# A nanobody against an XdhC and CoxI family protein

The target was an XdhC and CoxI family protein from Actinomycetota, possibly a single domain of it.

Target sequence: MTISERARQLLAARTPFVHARVVRAQPPASAYPGDEAILLADGTIEGFVGGQCAQNSVRKAALGALQAGESVLLRVLPDGDVHFPEAPGACVVVNPCLSGGALEIFLTRSCRRR

Starting nanobody: QVQLVESGGGLVQAGGSLRLSCAASGSISNIYRIGWYRQAPGKQRELVAAIYSDGGTTYADSVKGRFTISRDNAKNTVYLQMNSLKPGDTAVYYCNLIDTLSGKARDYWGQGTQVTVSS

The two are predicted to dock like this:
């Protein structure tokens, strides 16, 4: 089952989720631009948008996005370094566990009130 | 509000070329990234190519050297030149735009254009 098919199932079931999509990545991060995942309200991640180091940052941001009802451009950056161009709407989280890798992930809340 | 209109899809023989266009309209002020995704039936959607606000580009490994993304800022239009097409390139191609205006991030999707590569 693809991420797109899974998202459609969840929408039909009115189950809240967050769709995650890697927008940009810097090695040695293990994810690539275009990688996708779904994050459920219980913190479950289906798919792949980063290794274990990134997952906690992504999970926190996704739960926040689900509650706020807003999309988030999340940057998970290594300690001290910024390698991506300016993005005025980005939410930046410094995560030293990444060891020089960096991820930029677009988080979209799925649940609509109609 | 931003609307994206794709064009340039169609049927082409293997080895041929197509040029996709994505015209963006509406309240466009701070495009962070615009690019192309593709999805074939039963397959994961994949990023094909993207161009970022700093002019940087990214390509899927499967299309490097064959596809070129370019942007015409005067027309708010992004092009995907697809050369040396293979049957494995058959998919619906979607335009995607990420806007970061006013401290908020938004993404927009087109309706998609079919590309079919016959052997």
């Amino acid at each position: 089952m693809t991420i797109s098919e899974r998202a459609r199932q969840l929408l039909a079931a009115r189950t809240p989720f967050v769709h995650a999509r890697v927008v940009r990545a810097q090695p040695p991060a293990s994810a690539y631009p275009g990688d996708e995942a779904i994050l459920l309200a219980d913190g479950t991640i289906e798919g792949f948008v980063g290794g274990q180091c990134a997952q906690n940052s992504v999970r926190k941001a996704a739960l926040g996005a689900l509650q706020a009802g807003e999309s988030v451009l999340l940057r998970v950056l290594p300690d001290g370094d910024v390698h991506f161009p300016e993005a005025p709407g980005a939410c930046v989280v410094v995560n030293p566990c990444l060891s020089g890798g960096a991820l930029e992930i677009f988080l979209t809340r799925s649940c609509r009130r109609r | 509000q931003v609307q994206l209109v794709e064009s340039g899809g169609g049927l082409v023989q293997a080895g041929g070329s197509l040029r996709l266009s994505c015209a963006a309209s509406g309240s466009i002020s701070n495009i962070y990234r615009i690019g192309w995704y593709r999805q074939a039936p039963g397959k994961q959607r994949e990023l094909v190519a993207a161009i970022y606000s700093d002019g940087g580009t990214t390509y899927a490994d499967s299309v490097k050297g064959r596809f070129t993304i370019s942007r015409d800022n005067a027309k708010n239009t992004v092009y995907l030149q697809m050369n040396s097409l293979k049957p494995g390139d058959t998919a619906v191609y979607y335009c995607n735009l990420i806007d970061t205006l006013s401290g908020k991030a938004r993404d927009y999707w087109g309706q998609g254009t079919q590309v079919t590569v016959s052997s």

Residues are numbered sequentially along each chain, without an antibody numbering scheme. All structures and outcomes here are computed predictions, with no affinity measurements behind them.

The starting design sat across the target's strands and neighbouring loops. Its framework residues Y37, R45 and W109 gathered around target R21, while Q44 reached the helix at target I3 and L47 lay against target P33 and G34. The three CDR loops covered target V23, R24, L73, F106 and the loop around P85. Each round was compared with the working design, the best found up to that point.

## The edges of CDR2 and CDR3

Round 1 tried G55D at a CDR2 position with no steady target contact. When it was introduced, predicted binding held steady. The aspartate found no partner either, which probably explains the indifference, and the glycine stayed.

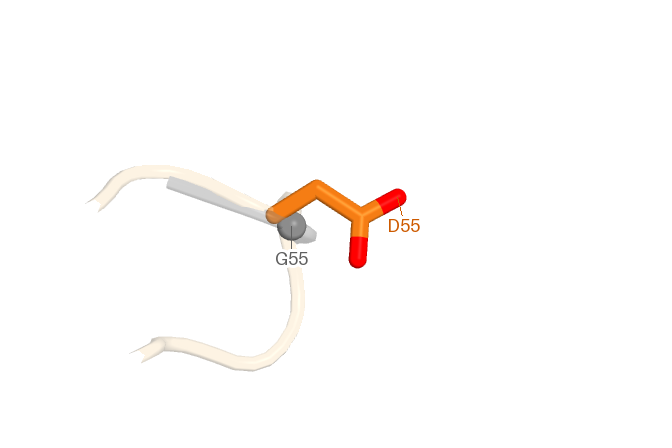
G55D, with no target residue near enough to draw; close-ups show old side chains in gray, new ones in orange and target residues in blue. Throughout, dashed lines are the polar contacts of just the one model drawn; the discussion ignores those that don't recur across predictions.

Round 2 combined N96Q and K104D in CDR3. Binder N96 had grazed target R21, and K104 had brushed target E70 and G89. Under these mutations, the modelled interface became much weaker, and no reliable pose emerged. An aspartate near target E70 may have been repelled, but the lengthened amide at binder position 96 could also have been responsible. Both were dropped.

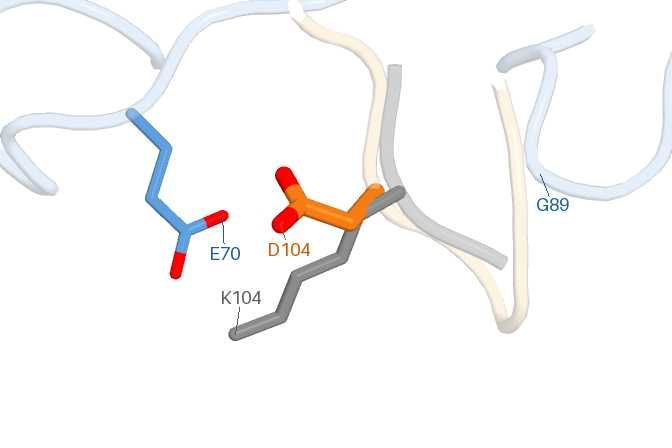
K104D beside target E70 and G89.

Round 3 paired T100R with S102G. Binder T100 had lightly touched target L73 and A87 through G89, while S102 had no lasting contact. The pair weakened predicted binding and left the placement uncertain. Arginine may have suited that largely nonpolar patch poorly, or glycine may have loosened CDR3. Neither was kept.

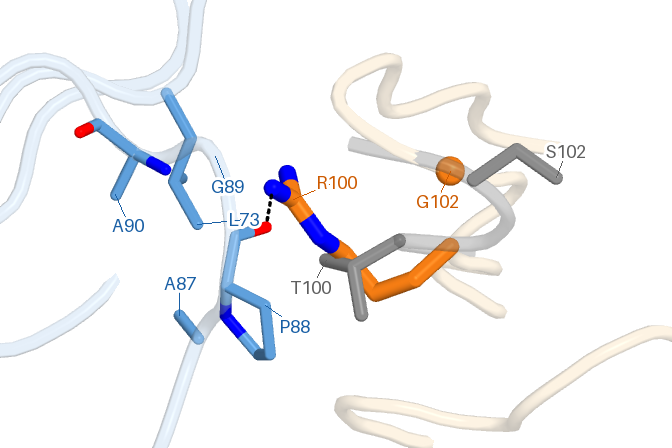
T100R and S102G near target L73, A87, P88 and G89.

Round 4 made K104A and R106I, replacing the binder lysine near target E70 and G89 and an arginine that skimmed target F106. With both introduced, computed binding declined sharply, with no dependable pose, and the pair was discarded. Such faint contacts did not explain so large a loss. Both rounds that removed binder K104 went badly, though neither tested it alone.

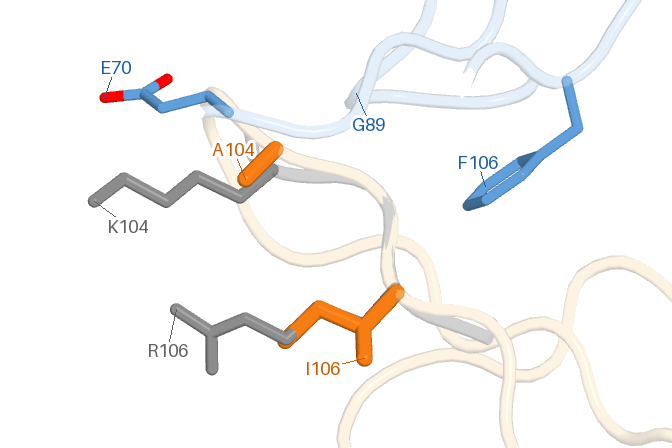
K104A and R106I laid onto the earlier pose, with target E70, G89 and F106.

## Binder D107, Y32 and their surroundings

Round 5 tested D107T. This CDR3 aspartate had formed a salt bridge with target R21 and rested against target F106. Under the mutation, the predicted interface became far weaker, and the nanobody could not be placed with confidence. Threonine cannot balance an arginine's charge, so the missing salt bridge was a likely cause. The aspartate remained.

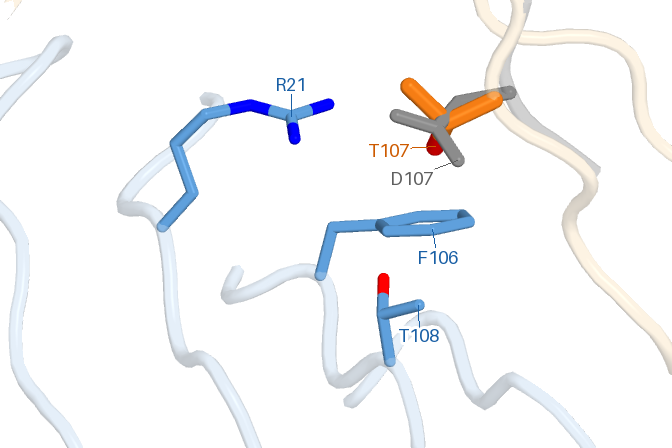
D107T laid onto the earlier pose, near target R21 and F106.

Round 6 tried Y32K in CDR1. The binder tyrosine had nestled among target L73, P85, A87 and E104, hydrogen bonding to R75 and E104. Y32K greatly weakened predicted binding, gave no trustworthy pose and was rejected. Lysine might have paired with target E104, but it offered no ring for the nonpolar residues and would have brought positive charge near target R75.

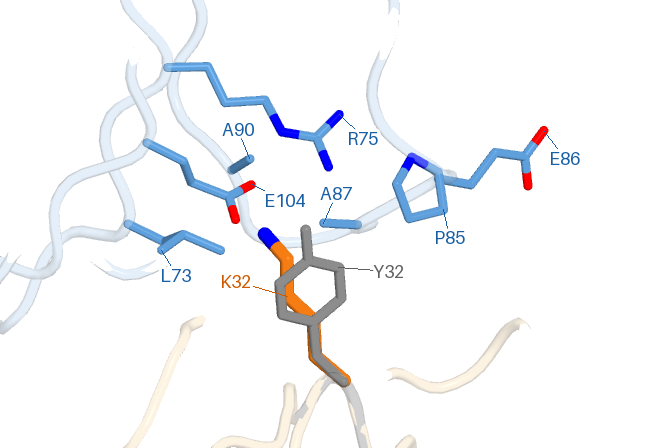
Y32K laid onto the earlier pose, among target L73, R75, P85, A87 and E104.

Round 7 combined Y32A and D107G, removing the ring beside target L73 and the carboxylate paired with target R21. When they were introduced, modelled binding fell steeply and the pose was unresolved. Either truncation could have accounted for the loss, and both were set aside.

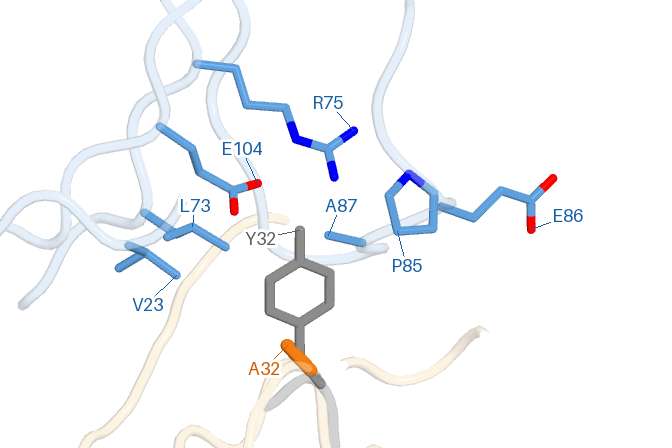
Y32A laid onto the earlier pose, with target L73, R75, P85 and E104.

Round 8 tried Y32W, putting a larger aromatic in place of the tyrosine that bonded to target R75 and E104. Under this mutation, the computed interface became weaker, though less drastically than with lysine, and again no pose was convincing. Tryptophan perhaps preserved some nonpolar contact while lacking the hydroxyl and the right shape. Tyrosine was retained.

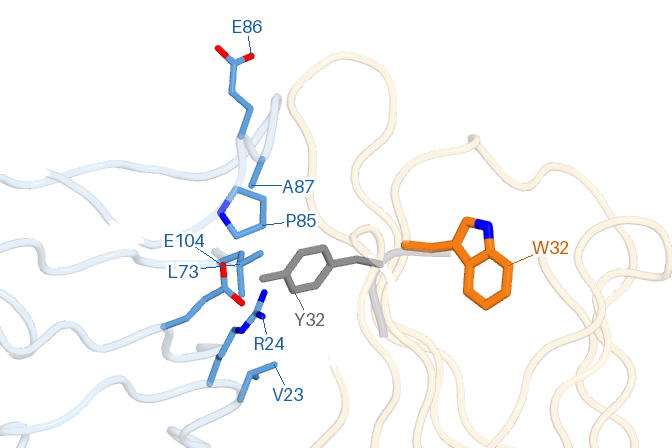
Y32W among target V23, L73, P85, A87 and E104.

Round 9 joined S53K with D107L. Binder S53 in CDR2 had only brushed target P85 and E86, and D107 had held the salt bridge to target R21. Together they severely weakened predicted binding, leaving no settled pose, and were dropped. Leucine's lack of charge fitted the threonine result, although the lysine's share was unknown.

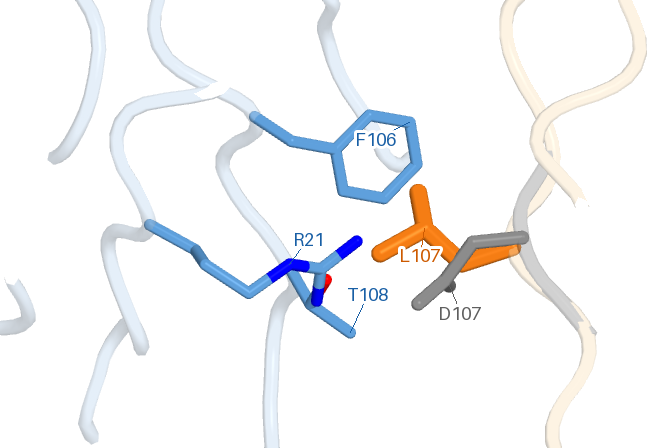
D107L laid onto the earlier pose, beside target R21 and F106.

Round 10 combined Y52I with D107Y. Binder Y52 had lain against target V23 and R24 and hydrogen bonded to the V23 backbone, while D107 had engaged target R21 and F106. With this pair introduced, predicted binding declined heavily, and no credible pose was found. Isoleucine could not make that hydrogen bond, nor tyrosine the salt bridge, so either might have mattered. Neither was adopted.

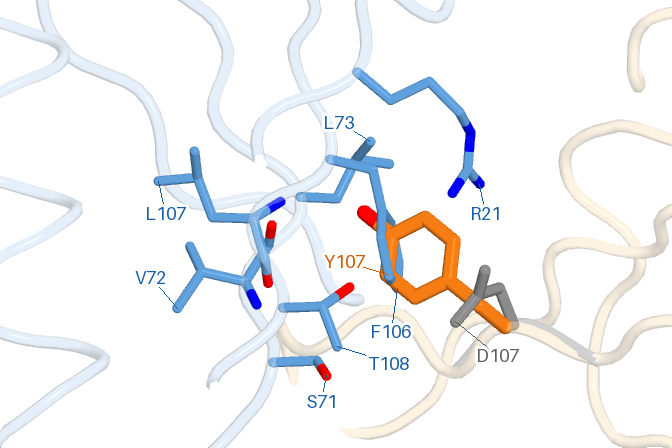
D107Y laid onto the earlier pose, near target R21, L73 and F106.

## The loops over target V23, R24 and L73

Round 11 tried D54W and A105L. Binder D54 had formed a salt bridge with target R24 and touched P85, and A105 had grazed target S71, L73 and F106. Under these mutations, the modelled interface became much weaker and its geometry uncertain. Losing the charge pair was a plausible cause, but it was not separated from the leucine's effect. Both were discarded.

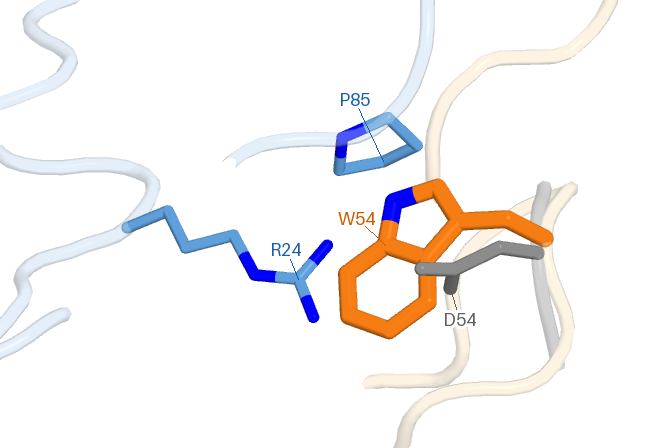
D54W laid onto the earlier pose, with target R24 and P85.

Round 12 combined R33Y in CDR1 with I98M in CDR3. Binder R33 had leaned on target V23 with its positive charge close to target R21, and I98 had contacted target V23 and F106. The pair greatly strengthened predicted binding and entered the working design.

The new Y33 kept the V23 contact and hydrogen bonded to target R21, while M98 lay against target L73 and F106. Binder Y37 also gained contact with target G34, and A105 with target F106. Exchanging a repulsion for a hydrogen bond probably helped, and flexible methionine may have fitted the hydrophobic surface better, but neither mutation was tested alone.

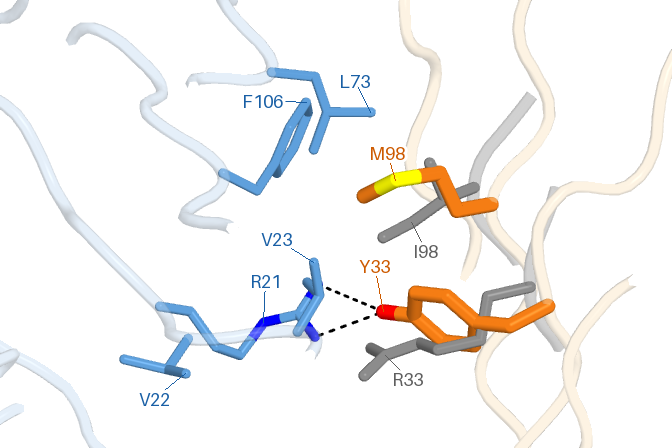
R33Y and I98M against target R21, V23, L73 and F106.

Round 13 made T57I at a CDR2 position with no persistent target contact. When it was introduced into the working design, computed binding improved, and it was carried forward. The isoleucine made no steady contact either, so the contacts did not explain the gain.

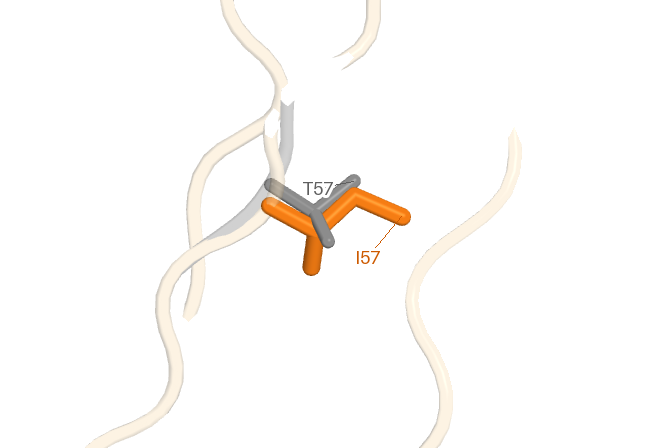
T57I, with no target residue close enough to be drawn.

Round 14 paired Y52W with T58Y. Binder Y52 had touched target V23 and R24 and bonded to the V23 backbone, while T58 had just reached target P33. Under the pair, the predicted interface became weaker. W52 kept only the R24 contact, and Y58 settled against target P33. Binder Y33 lost its hydrogen bond to target R21, and Y37 its contact with target G34. The bulkier rings may have shifted the nanobody, costing more than they added. Neither was kept.

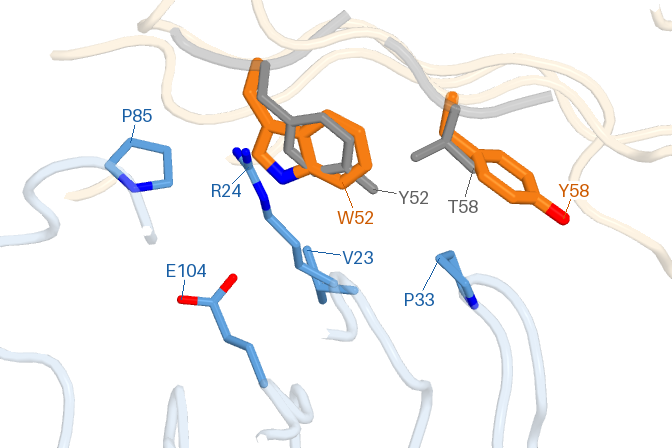
Y52W and T58Y near target V23, R24 and P33.

## CDR3 and CDR1 around target R21 and L73

Round 15 tested D107N, replacing the aspartate at target R21 and F106 with a neutral residue of nearly the same shape. D107N weakened modelled binding and was rejected. The asparagine still touched target F106, but a hydrogen bond to R21 replaced the salt bridge. This was the clearest suggestion that the negative charge itself mattered.

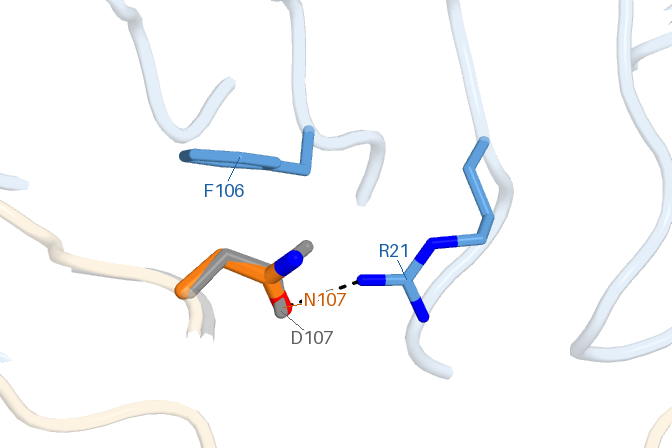
D107N beside target R21 and F106.

Round 16 tried A105W, where the binder alanine rested on target L73. When it was introduced, predicted binding stayed about level. The tryptophan spread across target L73, A87 and F106 and hydrogen bonded to the P88 backbone, and binder M98 gained contact with target V23. However, binder Y32 lost its hydrogen bond to target R75 and its contact with A87. The gains and losses seemed to cancel, and alanine stayed.

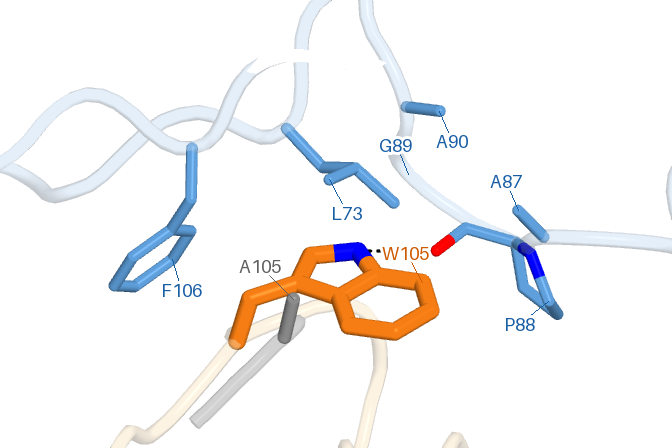
A105W with target L73, A87, P88 and F106.

Round 17 made Y32G, removing the side chain that lay among target L73, P85 and A87 and bonded to R75 and E104. Under this mutation, the computed interface became far weaker. Glycine held no steady contact, and a contact gained between binder Q44 and target I3 did not compensate. As with the other replacements, the site appeared to need tyrosine's ring and hydroxyl together, so it was kept as tyrosine.

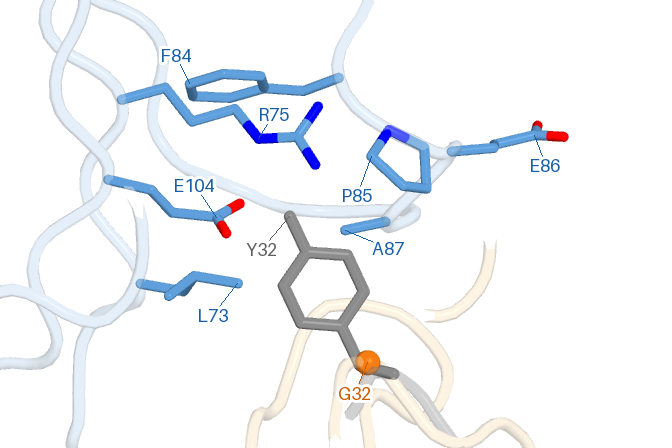
Y32G among target L73, R75, P85, A87 and E104.

Round 18 combined Y33W with D54W. Binder Y33 had bonded to target R21 and covered V23, and D54 had paired with target R24 and touched P85. The two mutations sharply weakened predicted binding, yielded no reliable pose and were dropped. D54W had now appeared in two poor variants, which cast suspicion on it without clearing Y33W.

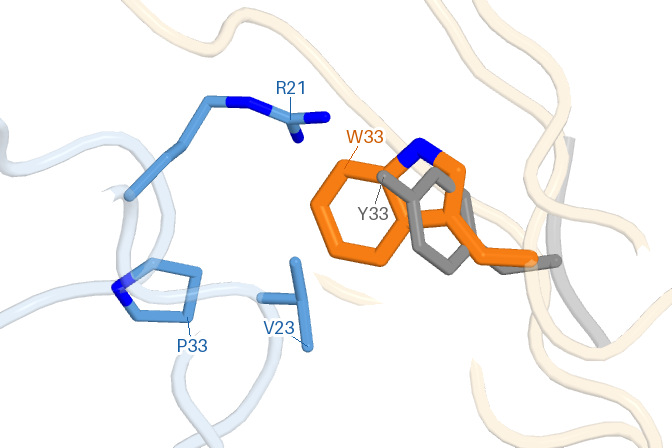
Y33W laid onto the earlier pose, near target R21, V23 and P33.

## What the target wants from a binder

The best design carried R33Y, T57I and I98M. It was predicted to bind far better than the starting nanobody, with moderate confidence in the modelled interface.

Final nanobody: QVQLVESGGGLVQAGGSLRLSCAASGSISNIYYIGWYRQAPGKQRELVAAIYSDGGITYADSVKGRFTISRDNAKNTVYLQMNSLKPGDTAVYYCNLMDTLSGKARDYWGQGTQVTVSS

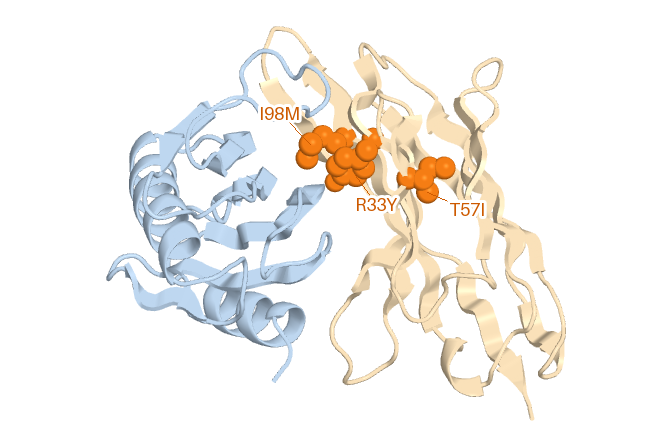
The whole final complex, with the target in pale blue, the binder in pale orange and side chains that differ from the start as orange spheres.

The predictions most clearly favored two binder residues: tyrosine at 32, filling the site formed by target L73, R75, P85, A87 and E104, and aspartate at 107, pairing with target R21. That arginine was the hub of the interface, also hydrogen bonding to binder Y33, Y37 and N96 and lying against W109.

They also favored a neutral, hydrogen-bonding tyrosine at binder position 33 together with methionine at 98, against target L73 and F106. Isoleucine at 57 helped for no visible reason. On evidence from paired mutations only, they favored keeping binder Y52 on target V23, D54 opposite target R24, and K104 near target E70.

The predictions argued against removing the charge at binder position 107 or replacing the tyrosine at 32, even with another aromatic. Extra bulk also deserved caution, since the larger rings at binder positions 52, 58 and 105 came with lost hydrogen bonds elsewhere and no net gain in predicted binding.